The target is a CheW-like domain-containing protein from Hahella.

Target sequence: MIGEKSSLTAYYSLVVAGRTLYLPASDILYLAGKEEVLDIEHIPCIRFNGELYPVYGFREGFIPQPGLQGGDSRAALICSPESGAEPALALSCRAIYKLRANHRPRRLPDFMVGSSPIEGVLRHNTGWECYTSAHQLIEYFEKALRYELPQFQFQNVRLVS

Starting minibinder sequence: GKSVDLGKLSSELQNIVFLFYEVIMGKNGKPLKLEEAREKLDELVELFKDFKKEEKKLEDGSKELIYKFPKADFTVKFNDKDEFEELEIRVK

Predicted structure:
Amino acid sequence: MIGEKSSLTAYYSLVVAGRTLYLPASDILYLAGKEEVLDIEHIPCIRFNGELYPVYGFREGFIPQPGLQGGDSRAALICSPESGAEPALALSCRAIYKLRANHRPRRLPDFMVGSSPIEGVLRHNTGWECYTSAHQLIEYFEKALRYELPQFQFQNVRLVS
Amino acid sequence: GKSVDLGKLSSELQNIVFLFYEVIMGKNGKPLKLEEAREKLDELVELFKDFKKEEKKLEDGSKELIYKFPKADFTVKFNDKDEFEELEIRVK
């Protein structure tokens, strides 16, 4: 559809903690490959524009932790374009894919705001993917690390095959 | 409670489990009762569109909210006092 190309949005799909998160491509400032994740005094970091950014990641259940997670070797430098000189988050990830979609994300209900790093859902191909923004993700990390939120443990959940 | 290994589920299903559980447990970690859970889960699942909803009332007074997605059914179980008991995921 030629007339709808102006509405296409570029996304990056990050594989984080065994899950996929979609972010607008404009929210990713830099993509570090395996060779670009540095070890500075035992702290994985990425360098961008002369600055070092320690890598943080998610354990299962979107639990924030410092360092590369679960055998990840890559990182994405995430920064909100709305923030100007606002903080950036170097996020541990296993894989990074770029894609374009003309479907817009559907925001989670208001009562769910701030409970997780997830901001919404996005229809892609035949499935539903979780979507977030730099703003939501950075805010979640800051809250979770500052308050040391309890580890999210699934209780009374049963898997039947 | 019992820990469950969700790693065998696809990323899509793991995310839906996470969102369902986040709704059920609310912001203060206290499970919602049936009426509020129904209202909030219904609002969440409208985002996905490809589901069928059922609700069952069992002979012992317990109730189930069933959200049928193409790849799995999510059943939220409540006792006869409308208190949350279990989230069951049945993979197809």

All structures and binding outcomes described here are computational predictions, and none has been measured.

The first candidate carries p.Lys2Glu and p.Leu47Tyr. The binder's Lys2 has no steady target contact, while Leu47, in helix 2, packs against target Leu108 and Val121 and hydrogen-bonds through its backbone to Arg106. The candidate is a poorer predicted binder, so the starting design remains the parent sequence. Glu2 makes no steady contact either. Tyr47 spreads across target residues Arg106 to Pro109 and Val121, bonding to the Arg107 backbone, but binder Glu12 and Leu19 lose contacts. The larger ring may gain its own contacts at the expense of helix 1.

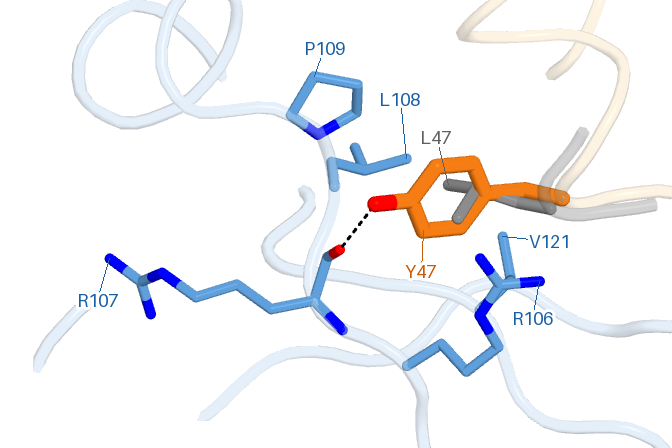
The p.Leu47Tyr site beside target Arg106 to Pro109 and Val121, with the old side chain gray, the new one orange and target residues blue. These views use one predicted model apiece and draw its polar contacts as dashes; a bond that most other predictions lack is treated as absent in the text.

Next come p.Glu22Thr and p.Phe48Met. Glu22, in helix 1, lies against target Met112 and hydrogen-bonds to Ser115 and Ser116; the loop residue Phe48 touches target Val121 and Trp128. The predicted effect is positive, and this candidate becomes the parent sequence. Thr22 gives up the hydrogen bonds and rests on target Met112 and Phe152, while Met48 keeps only its packing against Trp128. Removing a negative charge beside nonpolar groups may help, as may the flexibility of methionine, but neither mutation can be credited separately.

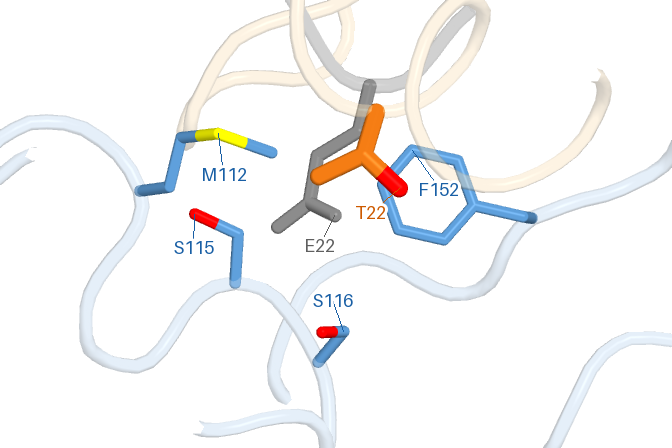
The p.Glu22Thr site with target Met112, Ser115, Ser116 and Phe152.

The mutation p.Lys8Ala shortens a binder loop residue that has no stable contact with the target. It is predicted to be neutral and is not kept. Ala8 also stays clear of the target, suggesting that this side chain contributes little to the interface.

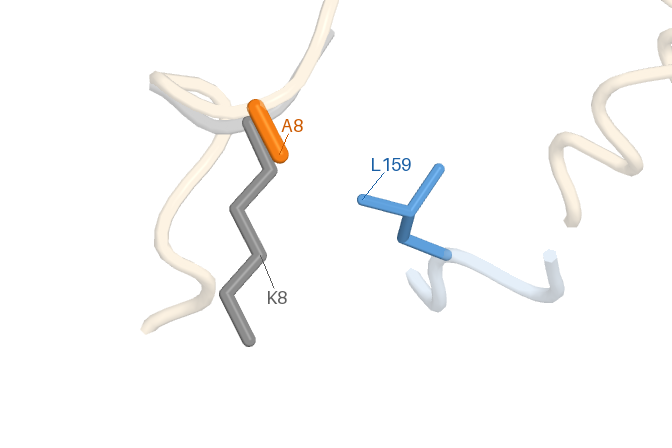
The p.Lys8Ala site with target Leu159.

Another candidate combines p.Leu47Trp with p.Glu86Gln. Leu47 sits against target Leu108 and Val121, and Glu86, on binder strand 4, forms a salt bridge with target Arg158. The modelled interface deteriorates sharply, and both mutations are dropped. Trp47 touches target Arg106 and Val121 but leaves Leu108. Gln86 still lies against Arg158 without pairing with its charge, and binder Glu88 loses its packing there. An oversized ring, the missing salt bridge or both could be responsible.

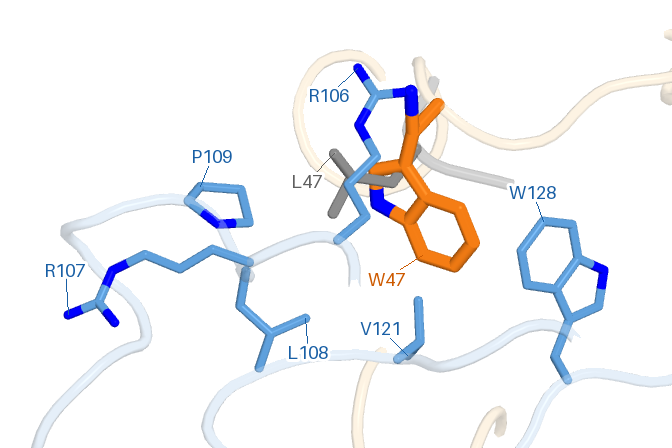
The p.Leu47Trp site with target Arg106 to Pro109, Val121 and Trp128.

With p.Leu9Phe, a ring replaces a binder loop leucine that leans on target Leu159. Predicted binding is about the same, so the parent sequence stands. Phe9 meets the same leucine, while binder Ile89 loses touch with it. The ring seems to redistribute hydrophobic contact without a net gain.

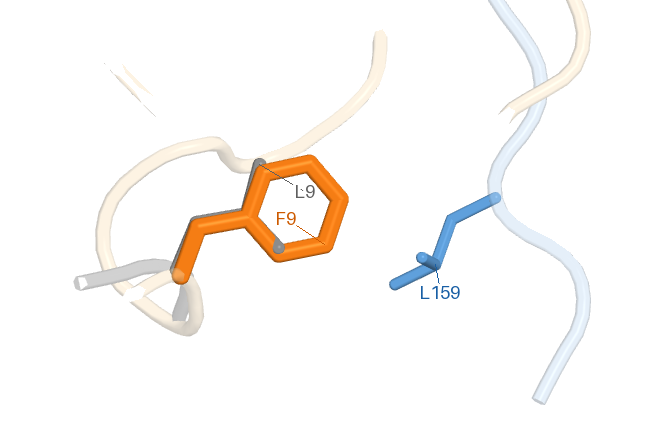
The p.Leu9Phe site with target Leu159.

The pair p.Leu9Ile and p.Leu44Ala alters that same contact with target Leu159, along with a helix 2 leucine that packs against target Met112. This candidate is predicted to bind far worse and is set aside. No reliable bound arrangement emerges, so new contacts cannot be assigned. Alanine may leave a hydrophobic gap beside Met112, although the different branching of isoleucine at position 9 could also matter.

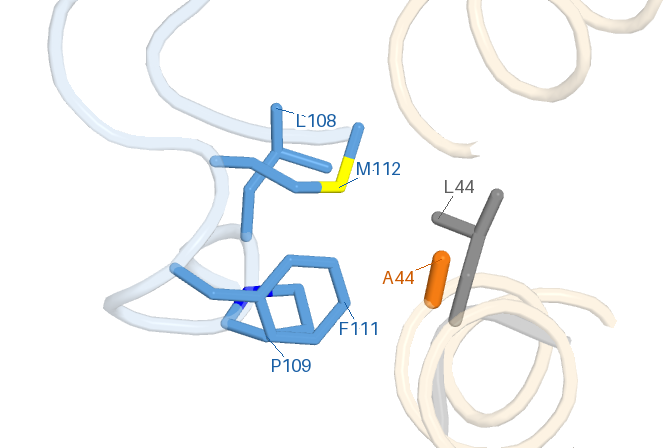
The p.Leu44Ala variant laid onto the parent sequence's pose, with target Leu108, Pro109, Phe111 and Met112.

In p.Asn28Trp, a large aromatic group replaces a binder loop residue with no lasting target contact. The predicted effect is neutral, and Asn28 stays. The tryptophan only grazes target Leu149 and Pro150, and elsewhere some contacts form as others break. It probably buries too little surface to matter.

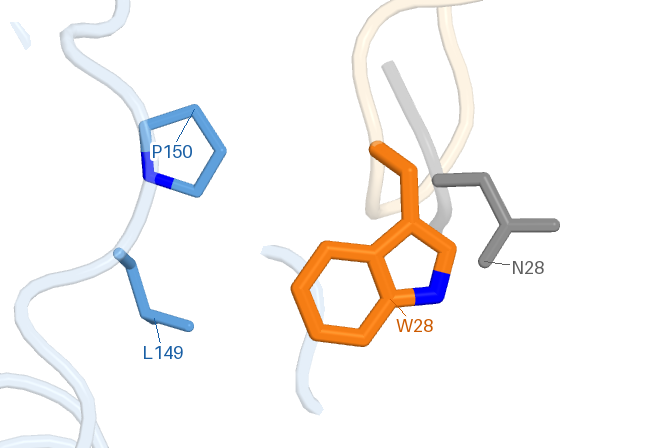
The p.Asn28Trp site with target Leu149 and Pro150.

The following candidate has p.Lys2Gln and p.Val23Tyr. In the current parent sequence, Lys2 just brushes target Asn156 and Val157, while Val23, in helix 1, packs against target Phe111 and Met112. The pair is predicted to be deleterious and is not retained. Gln2 remains peripheral and Tyr23 keeps both of valine's partners, but binder Leu19 loses target Ile118, Glu43 loses Phe111, and Ser11 loses its bond to Thr20. Crowding by the tyrosine is a plausible cause, though it is not tested alone.

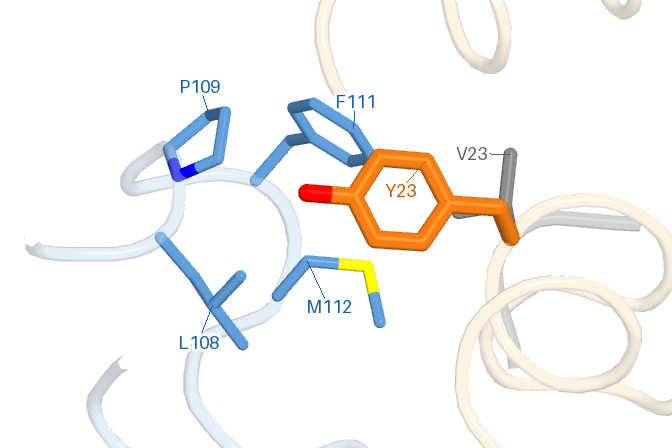
The p.Val23Tyr site with target Leu108, Pro109, Phe111 and Met112.

The mutation p.Asp50Arg reverses the charge of a binder loop residue that forms a salt bridge with target Arg123. The predicted effect is strongly negative, and the parent sequence keeps Asp50. The complex can no longer be modelled with confidence. The likely reason is that an attractive pair has become two positive charges facing each other.

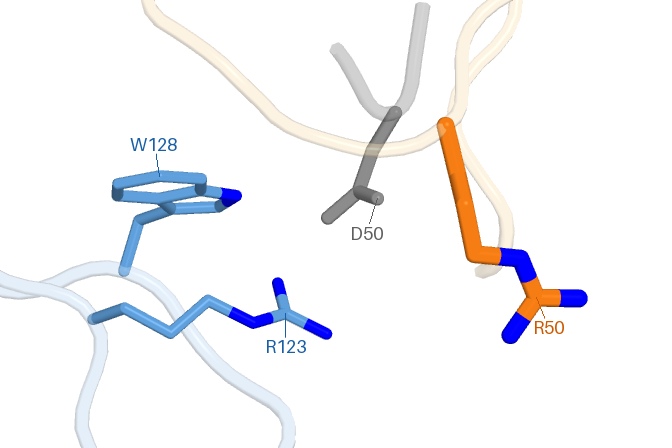
The p.Asp50Arg variant laid onto the parent sequence's pose, with target Arg123 and Trp128.

Next, p.Glu43Pro accompanies p.Val91Asn. Glu43, in helix 2, lies against target Pro109 and Phe111, and Val91, in strand 4, pairs backbone to backbone with target Val160. The result is a much poorer predicted binder and is discarded. Pro43 loses Phe111 and scarcely reaches Pro109, whereas Asn91 preserves the backbone bond. Proline lacks the amide hydrogen that helices rely on and may distort this one, but asparagine, which suits strands less well than valine, could share the blame.

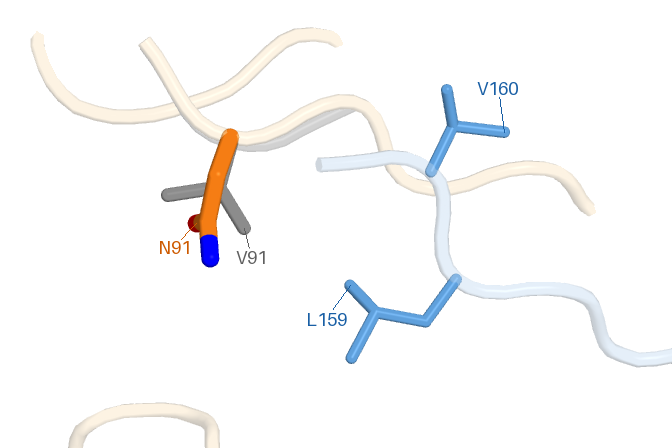
The p.Val91Asn site with target Leu159 and Val160.

A further candidate pairs p.Asp5Tyr with p.Tyr21His. The binder's loop residue Asp5 only skims target Leu159. Tyr21, in helix 1, packs against target Phe152, Phe154 and Val157 and hydrogen-bonds to the backbones of Gln153 and Gln155. Predicted binding hardly changes, and neither mutation is carried forward. Tyr5 stays marginal, while His21 keeps both phenylalanines and the Gln155 bond but loses the other two partners. A smaller polar ring may preserve the essential contacts, or new ones from binder Val4 and Glu85 may compensate.

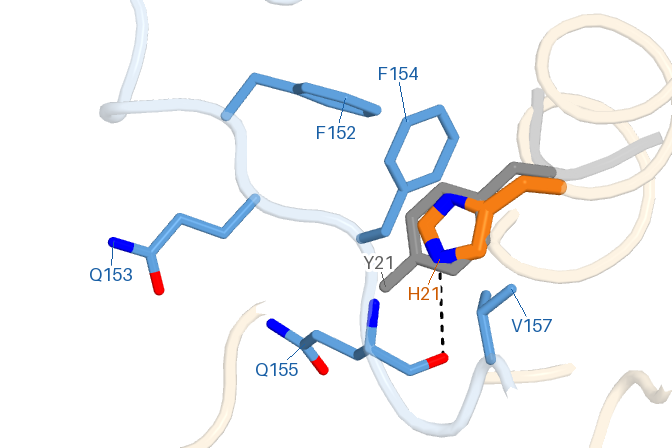
The p.Tyr21His site with target Phe152 to Gln155 and Val157.

The mutations p.Lys40Ala and p.Leu87Ile come together. Lys40, in helix 2, rests on target Phe111, and Leu87, in strand 4, makes backbone hydrogen bonds with target Asn156 and Arg158. The modelled interface deteriorates greatly, so the parent sequence is unchanged. Both new residues keep those contacts, and the only loss is between binder Thr22 and target Met112. The contacts do not explain so large a decline.

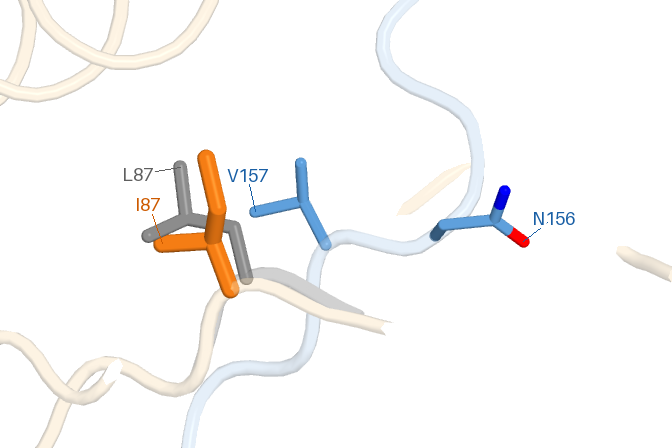
The p.Leu87Ile site with target Asn156 and Val157.

With p.Thr22Lys, a long, positive side chain replaces the binder threonine that touches target Met112 and Phe152. This candidate is predicted to bind better and becomes the parent sequence. Lys22 leaves those partners to lie against target Ser115 and hydrogen-bond to its backbone. Lysine has the reach and the donor group to meet a backbone carbonyl, which threonine is probably too short to do and the original glutamate's carboxylate cannot do.

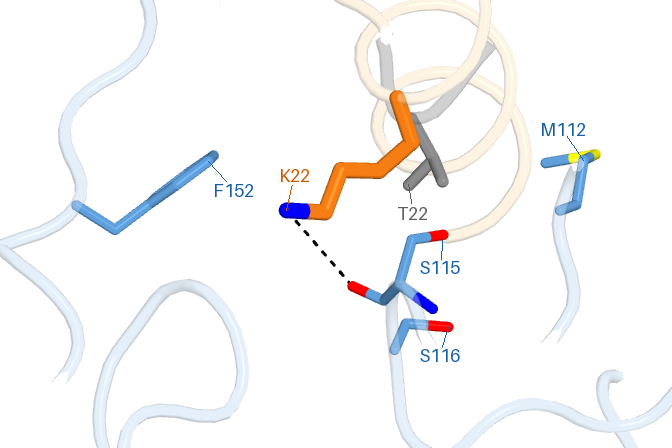
The p.Thr22Lys site with target Met112, Ser115, Ser116 and Phe152.

The mutation p.Lys40Ile places a branched hydrophobic residue where the binder's lysine meets target Phe111. It is predicted to be strongly deleterious and is not adopted. Ile40 still touches Phe111, while binder Glu12, Asn15 and Ile16 rearrange their contacts around target Trp128, and Asn15 loses its bond to Thr20. Since the candidate containing Ala40 also fares badly, lysine's length or charge may matter, though the local contacts do not show how.

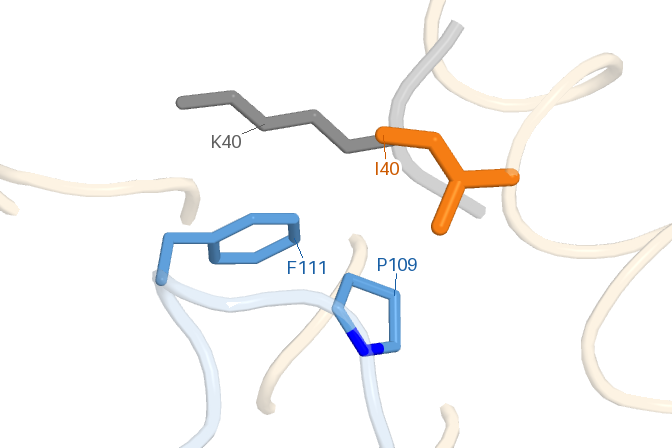
The p.Lys40Ile site with target Pro109 and Phe111.

Another candidate joins p.Asp5Pro to p.Leu47Arg. Asp5 lightly touches target Leu159, while Leu47 packs against target Leu108 and Val121 and bonds through its backbone to Arg106. The predicted effect is strongly negative, and both mutations are rejected. No dependable binding pose is found. Arginine would bring bulk and charge to a hydrophobic patch beside target Arg106, and the other larger residues tried here also appear in poorer candidates. Proline could additionally constrain the binder's loop.

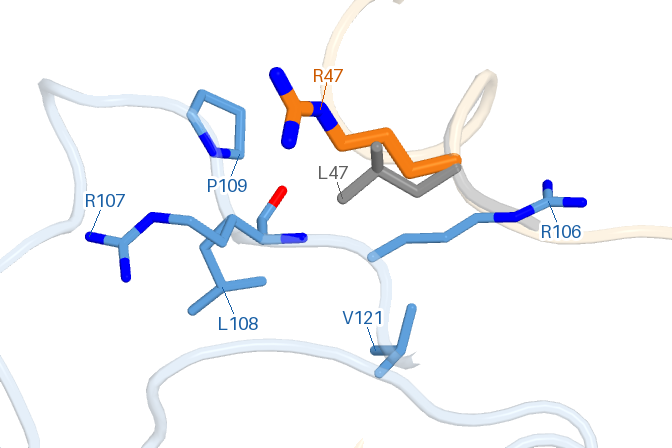
The p.Asp5Pro partner mutation, p.Leu47Arg, laid onto the parent sequence's pose, with target Arg106 to Pro109 and Val121.

The best design overall carries p.Glu22Lys, reached by way of threonine, and p.Phe48Met. It is a far better predicted binder than the starting design, with a confidently modelled interface.

Final sequence: GKSVDLGKLSSELQNIVFLFYKVIMGKNGKPLKLEEAREKLDELVELMKDFKKEEKKLEDGSKELIYKFPKADFTVKFNDKDEFEELEIRVK

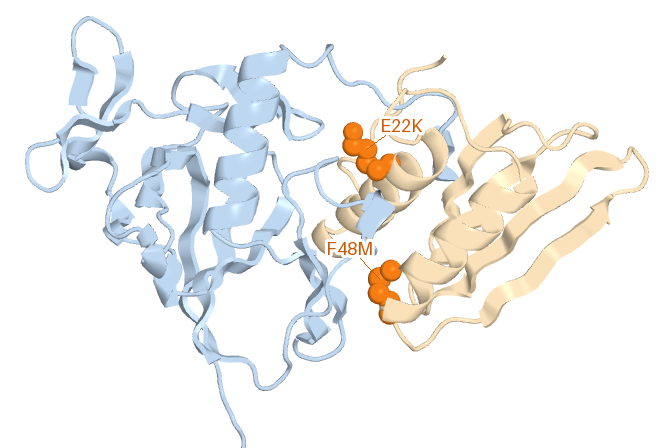
The whole final complex, with the target pale blue, the binder pale orange and side chains that differ from the start shown as orange spheres.

For this target, the predictions favor a binder that combines closely fitted hydrophobic packing with strand pairing. In helix 1, Phe18 and Leu19 cover a surface that includes target Phe62, Leu108, Met112 and Ile118, although neither is varied here. A ring at binder position 21 meets target Phe152 and Phe154. In strand 4, binder Leu87, Ile89 and Val91 pair with the target backbone from Asn156 to Val160. Modest aliphatic residues appear to suit positions 23, 44 and 47, and Met48 is accommodated against target Trp128, though all these readings rest on paired mutations.

Single mutations give the clearest predicted preferences: lysine at binder position 22 for the target's Ser115 backbone, lysine at 40 beside Phe111, and aspartate at 50 opposite Arg123. Glu86, facing target Arg158, also seems worth keeping. The predictions argue against a positive charge at 50 or isoleucine at 40 and, less directly, against bulk at 23 or 47 and proline in helix 2. The substitutions tried alone at loop positions 8, 9 and 28 offer no predicted gain.